# A minibinder against a bacterial Mrr domain protein

The target was a bacterial type IV restriction endonuclease Mrr domain-containing protein. Its site lay mainly along two helical stretches, where lysines were interspersed with aliphatic and aromatic side chains.

Target sequence: MLKAIEEKLGLRFVEGAKLPGIEVRPDGIDPEKQVVVEAYAHIGKLKGAQNHKVKADLLKLAYIEKKLGVGWRKIMCFGSSEAAAFLQGKSWAAEAARVFSIEVHVEPLSSEQSQSVKAAQKRQRMVNEA

The binder was a 65-residue design with three helices, starting from this sequence: NDKIPLPPEERRRAIDWLKEIMRLDAAAFYFLQAFFRRDGSPQFLSIFARAEREVAVDEAASGGQ

Co-folded model of the target and the binder:
């Protein structure tokens, strides 16, 4: 998923890169082009803890916007359009994303990636139930 | 649908991010709070309340120099 958006947008994510003056750890950072990406590979409708993750990522990107300003591109990348709908359209969440200059992208997962994600989602449900 | 608690480390980070947002742009803080109120996110509302309280406490400590 990160490789897909890296390719599509012509980015180069640098492992271990840090944002200037802050300790937040986004999923991808291109320091040359000043782009940060949070990736969420969930398939299907967001539920419970998955909703919390996307909401926390929204706050993280809003924090980045206030610290670094509009010069940095802030991207929330989803592996499915169903998950991305949380931040798209007429919803209040979509308006919040626009206010903080957060771009929403969908990079559909491959069949193999989707199987891996579905297995991880099943494991996460088991942990939450314990 | 807010039954599953955030992990403590994620909650702490969110509080810290909101504290900085409030210090830098209080209007942005209250705008985000209004969004989470309409979304019906009780755990996140408690995070907003905690962040606001901590900023007030931190500023009182600074002003006591």
């Amino acid at each position: 998923m990160l490789k897909a958006i890296e390719e599509k947008l012509g980015l180069r994510f640098v492992e271990g890169a840090k944002l200037p003056g802050i300790e937040v750890r986004p999923d991808g950072i291109d320091p040359e082009k000043q782009v940060v990406v949070e990736a969420y590979a969930h398939i299907g409708k967001l539920k419970g803890a998955q909703n919390h993750k996307v909401k926390a990522d929204l706050l993280k990107l809003a924090y980045i916007e206030k610290k670094l300003g509009v010069g940095w591109r802030k991207i929330m990348c989803f592996g499915s359009s169903e998950a991305a709908a949380f931040l798209q359209g007429k919803s209040w969440a979509a308006e919040a994303a626009r206010v903080f200059s957060i771009e929403v992208h969908v990079e559909p997962l491959s069949s193999e990636q989707s199987q891996s994600v579905k297995a991880a989602q099943k494991r996460q449900r088991m942990v939450n139930e314990a | 649908n807010d039954k599953i608690p955030l992990p403590p480390e994620e909650r702490r980070r969110a509080i810290d991010w909101l504290k900085e947002i409030m210090r830098l742009d209080a209007a942005a803080f209250y705008f985000l709070q209004a969004f989470f109120r309409r979304d019906g996110s009780p755990q996140f509302l408690s995070i907003f309340a905690r962040a606001e309280r901590e900023v007030a406490v931190d500023e009182a400590a600074s002003g006591g120099q």

All structures were modelled, and effects on binding were predicted from those models rather than measured. Each variant was compared with the template, meaning the best design up to that point.

## Binder helices 1 and 2 around target L59

E10M was predicted to boost binding. The glutamate on binder helix 1 had no stable partner, whereas methionine lay against target H52, K53 and A56. Binder L32 also reached target L59, although binder I4 lost its contact with target A49 and its backbone hydrogen bond to H52. Either the added nonpolar packing or the removal of an unpaired charge could have helped. E10M was carried forward.

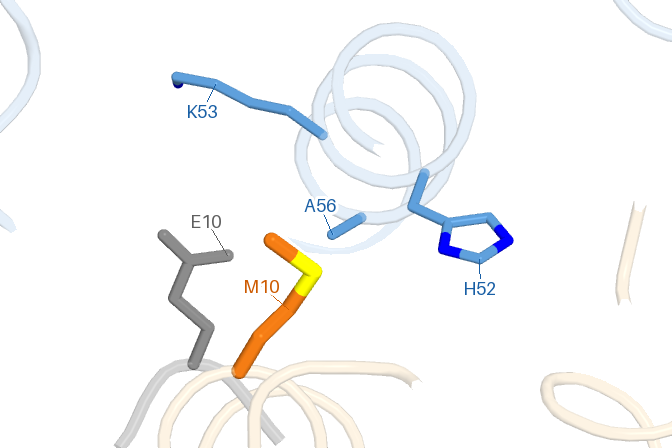
E10M is shown with the old side chain in gray, the new one in orange, and target H52, K53 and A56 in blue. In every panel, a dashed line is a polar contact in that particular model; the text counts only contacts that most of the models share.

With F36V, predicted affinity was lower. The phenylalanine on binder helix 2 had spanned target K55, L59 and W92, but valine reached only W92. Binder L32 also shifted from target L59 to A96, among other rearrangements. A short, branched side chain probably could not bridge the two target helices as the ring had.

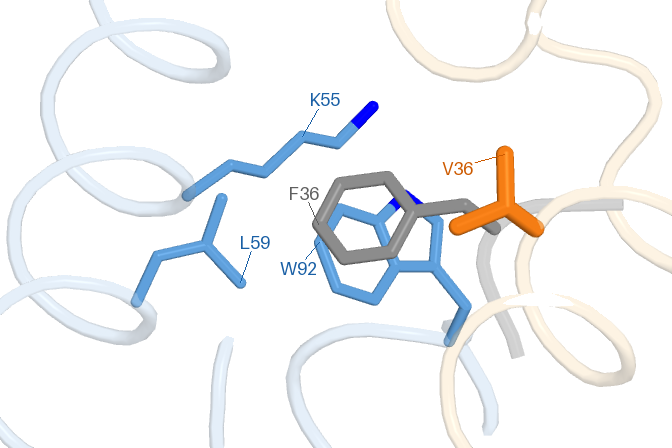
F36V is shown beside target K55, L59 and W92.

W17F+E20F+F35H was far less likely to bind, by the model, which found no reliable placement for it. In the template, binder W17 had touched target V24, L59, K60 and Y63, binder E20 had paired with target K67, and binder F35 had covered target W92, E95, A96 and V99. The edits shrank one ring, removed a charge and made another ring more polar, but their separate costs could not be told apart.

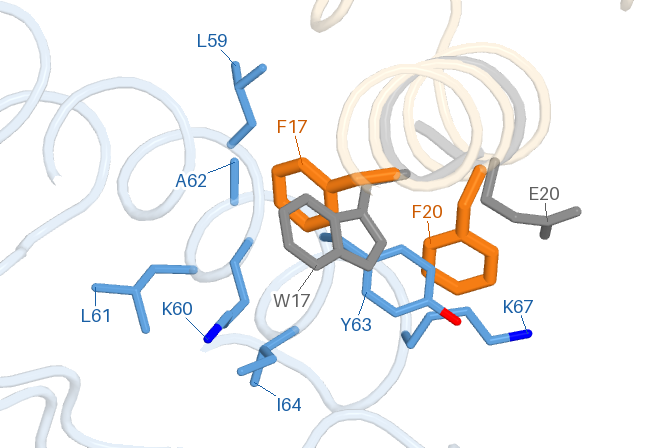
W17F and E20F are laid onto the earlier template's pose, near target L59, K60, Y63 and K67.

R38K was predicted to be neutral. At this position on binder helix 2, lysine did what arginine had done, resting against target W92 and forming a salt bridge with E95. Both side chains offer a positive charge on a flexible stem, which probably made them interchangeable here. The template kept arginine.

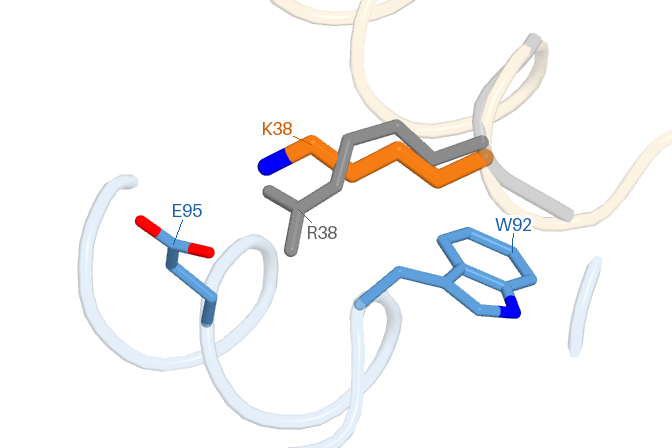
R38K is shown with target W92 and E95.

## Binder helix 2 and the target patch from W92 to F100

L32D was predicted to diminish binding severely, and the variant could not be positioned with confidence. The leucine had sat against target L59 and F100, both strongly hydrophobic. Aspartate in that spot would have to shed water without gaining a charged partner, a likely reason for so large a penalty.

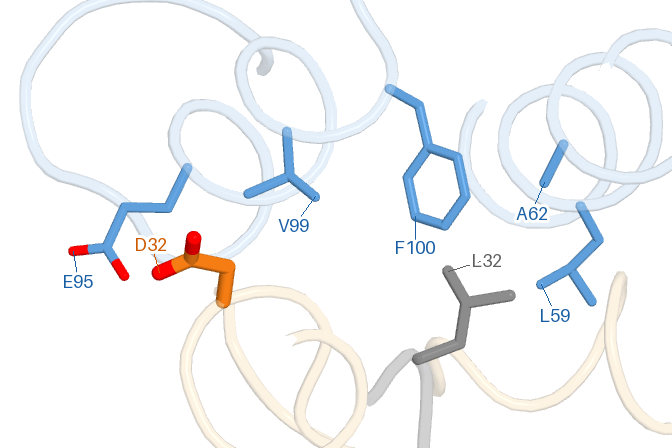
L32D is laid onto the earlier template's pose, among target L59, A62, E95, V99 and F100.

The modelled interface improved with F31L. Phenylalanine had leaned on target V99, while leucine met F100 instead, and binder I21 picked up a contact with target K66. The smaller, more adaptable side chain may have let the binder helices settle more comfortably. F31L joined E10M in the template.

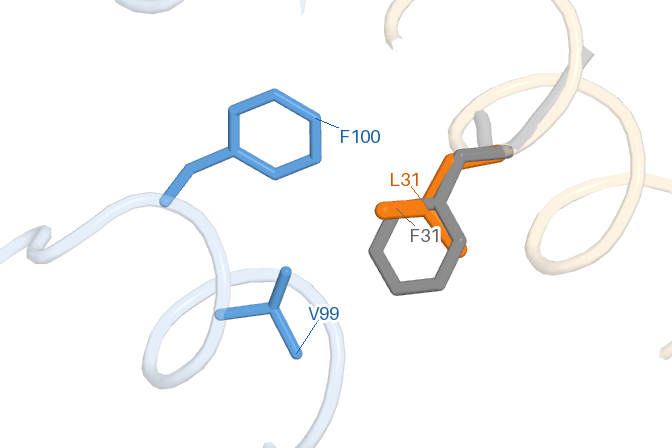
F31L is shown next to target V99 and F100.

F35E was predicted to be strongly deleterious. The ring had covered target W92, E95, A96 and V99, whereas glutamate kept only E95 and A96 and brought its negative charge close to that of E95. Binder R38 also lost its salt bridge to target E95. Charge repulsion and lost nonpolar packing probably acted together.

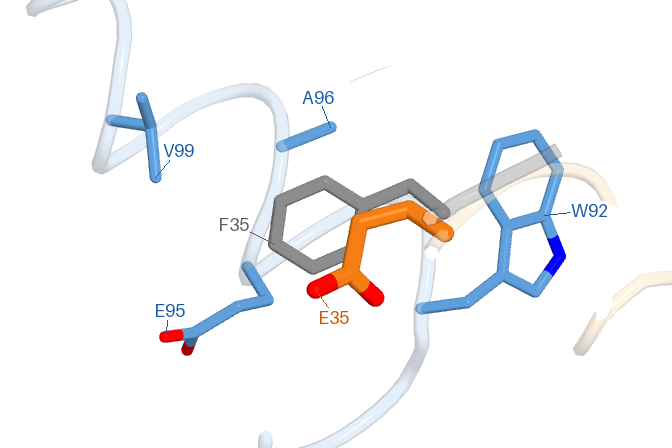
F35E is shown against target W92, E95, A96 and V99.

## Binder helix 1 and its surroundings

For L18I+E20N+R38A, predicted affinity was far lower, and no trustworthy pose emerged. Binder L18 had rested on target L59, while binder E20 and R38 had formed salt bridges with target K67 and E95, respectively. Removing those charges while reshaping a hydrophobic contact may have loosened both helices at once, though no single edit could be blamed.

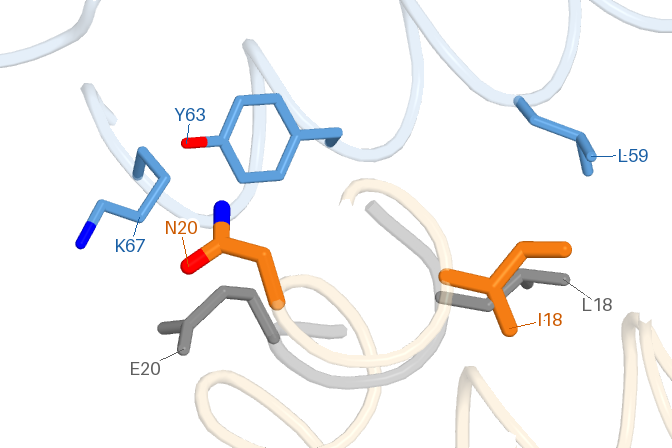
L18I and E20N are laid onto the earlier template's pose, with target L59, Y63 and K67.

M22K left predicted binding about the same. Neither methionine nor lysine at this helix 1 position kept up any contact with the target, which probably explained why a new charge was tolerated. Binder A28 gained a contact with target F100 to no evident benefit, and the template stayed as it was.

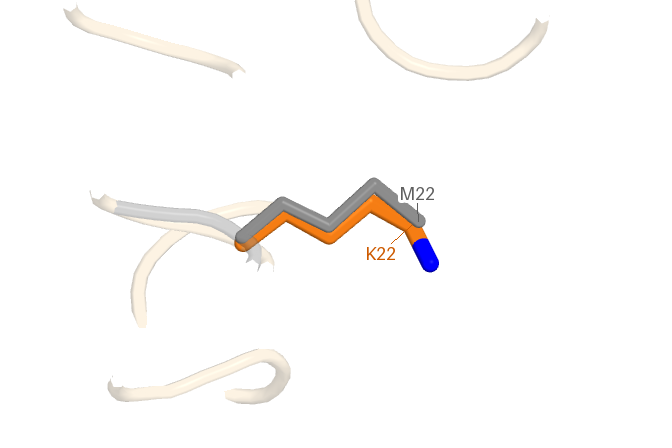
M22K is shown with no target residue near enough to be drawn.

A14V was predicted to have little effect on binding. Alanine on binder helix 1 had only grazed target L59. The larger valine reached target A56, but binder W17 lost its contact with target L59, so the gain and the loss may have cancelled. The edit was not kept.

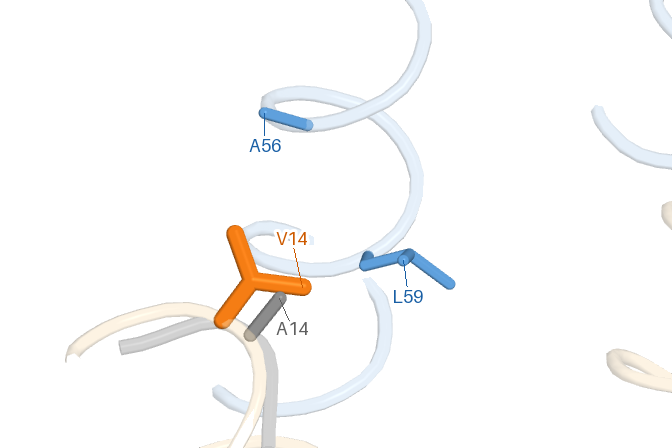
A14V is shown near target A56 and L59.

L6I+M22K+F35L was more likely to bind, by the model. In the binder's N-terminal loop, isoleucine kept the leucine's contact with target H52, while binder K22 still had no stable partner. On helix 2, L35 retained target E95 and A96 but gave up W92 and V99. Binder I4 regained its backbone hydrogen bond to target H52, binder A28 replaced L31 against target F100, and binder E20 lost its salt bridge to target K67.

M22K had been neutral alone, which pointed toward the other edits or the combination, without isolating a cause. All three entered the template.

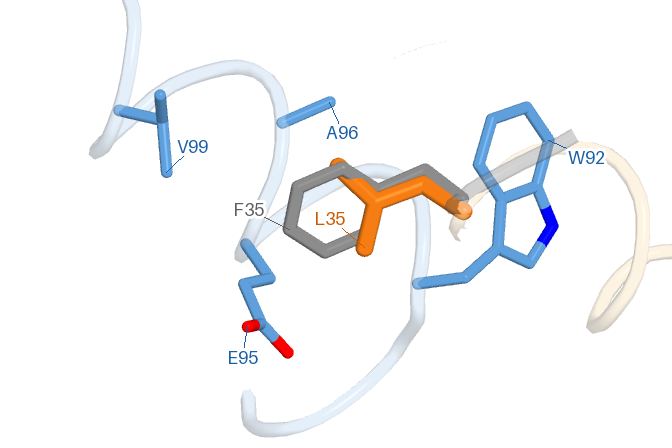
F35L is shown with target W92, E95, A96 and V99.

## The surfaces around target Y63 and A96

W17A was predicted to diminish binding. The tryptophan on binder helix 1 had stretched across target L59, K60 and Y63, whereas alanine merely brushed L59 and Y63. A broad indole ring can cover leucine, tyrosine and a lysine stem at once, and a methyl group presumably left much of that surface bare.

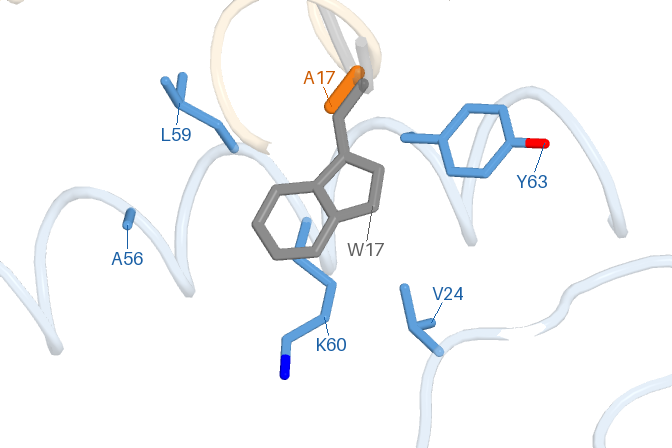
W17A is shown among target V24, A56, L59, K60 and Y63.

With L35Y, the modelled interface deteriorated. Tyrosine kept target E95 and A96 and added W92 and V99, much as phenylalanine had, while binder L31 lost the contact it had by then with target V99. The wider reach did not explain the result. Possibly the ring crowded its neighbour, or the hydroxyl was poorly accommodated.

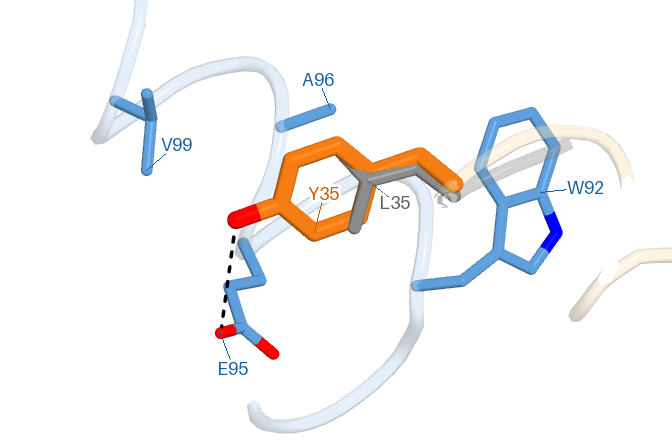
L35Y is shown beside target W92, E95, A96 and V99.

I21W made predicted affinity much lower. Isoleucine on binder helix 1 had nestled among target A62, Y63 and K66, but tryptophan kept only A62 and reached toward F100. Binder L24, A28 and F44 lost contacts with target K67, F100 and A56, respectively, although binder E20 gained polar interactions with target Y63 and K67. Changes across all three binder helices suggested that the ring was too bulky and had displaced the binder.

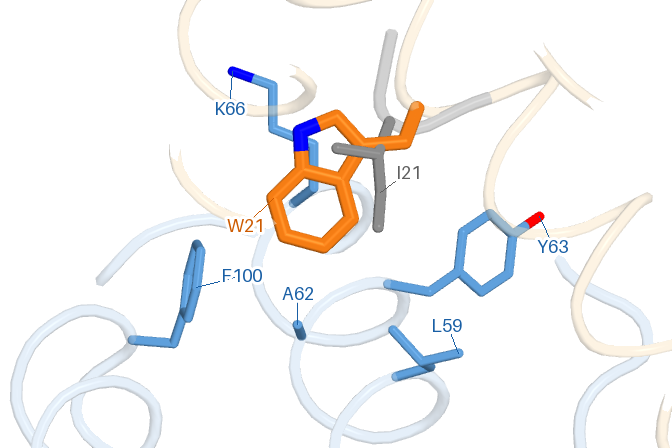
I21W is shown with target L59, A62, Y63, K66 and F100.

E20N was predicted to be deleterious. Asparagine lay against target Y63 just as glutamate had, and binder W17 even added target A56, so the contacts offered no clear explanation. Although this template lacked the salt bridge to target K67, a negative charge may still have been useful near the target's lysines.

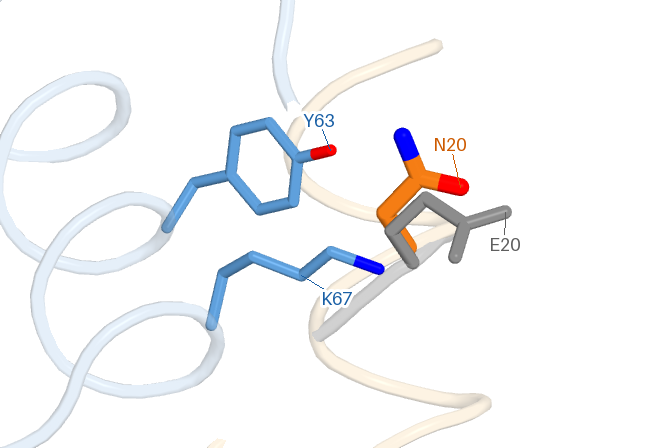
E20N is shown next to target Y63 and K67.

By the model, W17L was less likely to bind. Leucine held on to target K60 and Y63 but missed L59, and a new contact between binder L24 and target Y63 did not compensate. Together with W17A, this suggested that the position needed breadth as well as hydrophobicity.

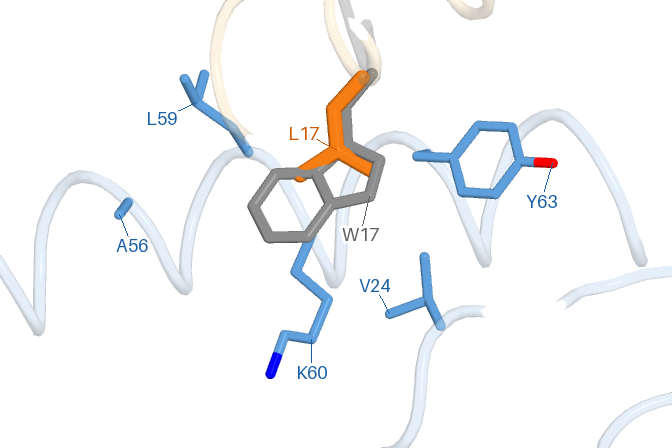
W17L is shown near target V24, A56, L59, K60 and Y63.

## The flanks at target V99 and H52

L31R left predicted affinity essentially unchanged. Arginine preserved the leucine's contact with target V99, presumably through its hydrocarbon stem, and added a salt bridge with target E95. Exposed salt bridges often yield little because water already satisfies both charges. The template kept leucine.

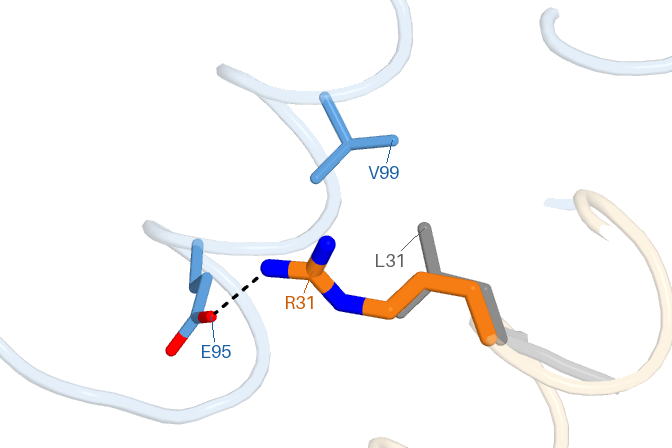
L31R is shown beside target E95 and V99.

M10T was predicted to be neutral. Methionine had touched target H52, K53 and A56, whereas threonine only skimmed A56, and binder I4 gained packing against target H52. Since so short a side chain did about as well, the benefit of E10M may have come more from removing glutamate than from methionine's packing. Methionine was retained.

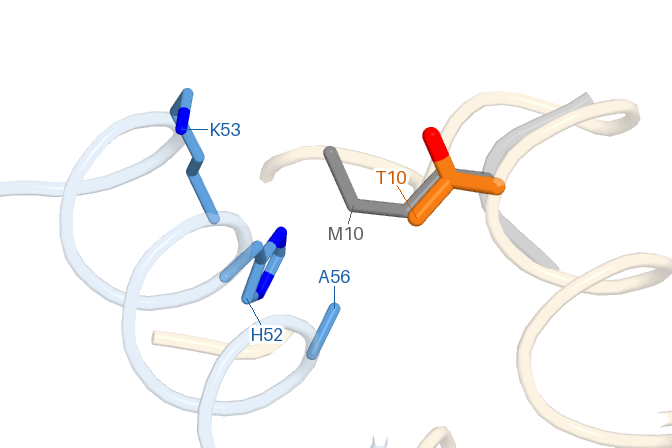
M10T is shown with target H52, K53 and A56.

## The whole interface

The best design carried L6I+E10M+M22K+F31L+F35L. It was predicted to bind far better than the starting design, and its interface was modelled with confidence.

Final sequence: NDKIPIPPEMRRRAIDWLKEIKRLDAAAFYLLQALFRRDGSPQFLSIFARAEREVAVDEAASGGQ

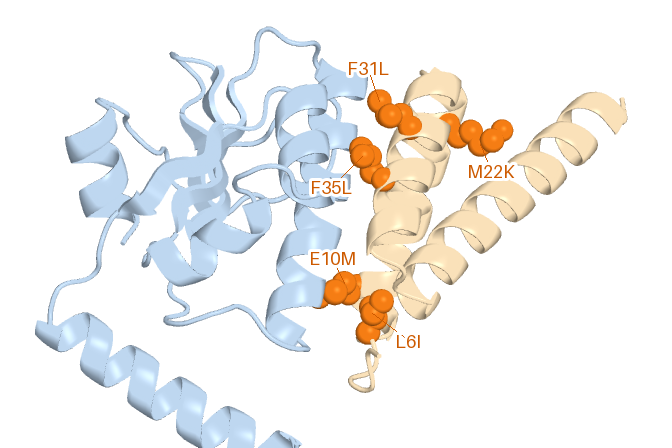
The final complex is shown with the target in pale blue, the binder in pale orange, and side chains that differ from the start as orange spheres.

The predictions favored a well-fitted hydrophobic surface over target L59, Y63, W92 and F100. On the binder, this meant large aromatics at W17 and F36, a compact aliphatic side chain at I21, and leucine at position 32. Leucine also served at position 35, although it arrived with other edits. Binder L18 and F44 added packing on target L59, but their individual contributions were not tested.

Around that core, the favored designs matched the target's charges, with glutamate at binder position 20 near the target's lysines and arginine or lysine at binder position 38 facing target E95. Binder D25 and D39 paired with target K66 and K55 but were never varied. Other binder positions allowed some choice: methionine or threonine at 10, alanine or valine at 14, methionine or lysine at 22, and leucine or arginine at 31.

The predictions disfavored acidic side chains at binder positions 32 and 35 and tryptophan at 21 most strongly among the single edits. They also argued against tyrosine at 35, asparagine at 20, and shrinking the rings at 17 or 36.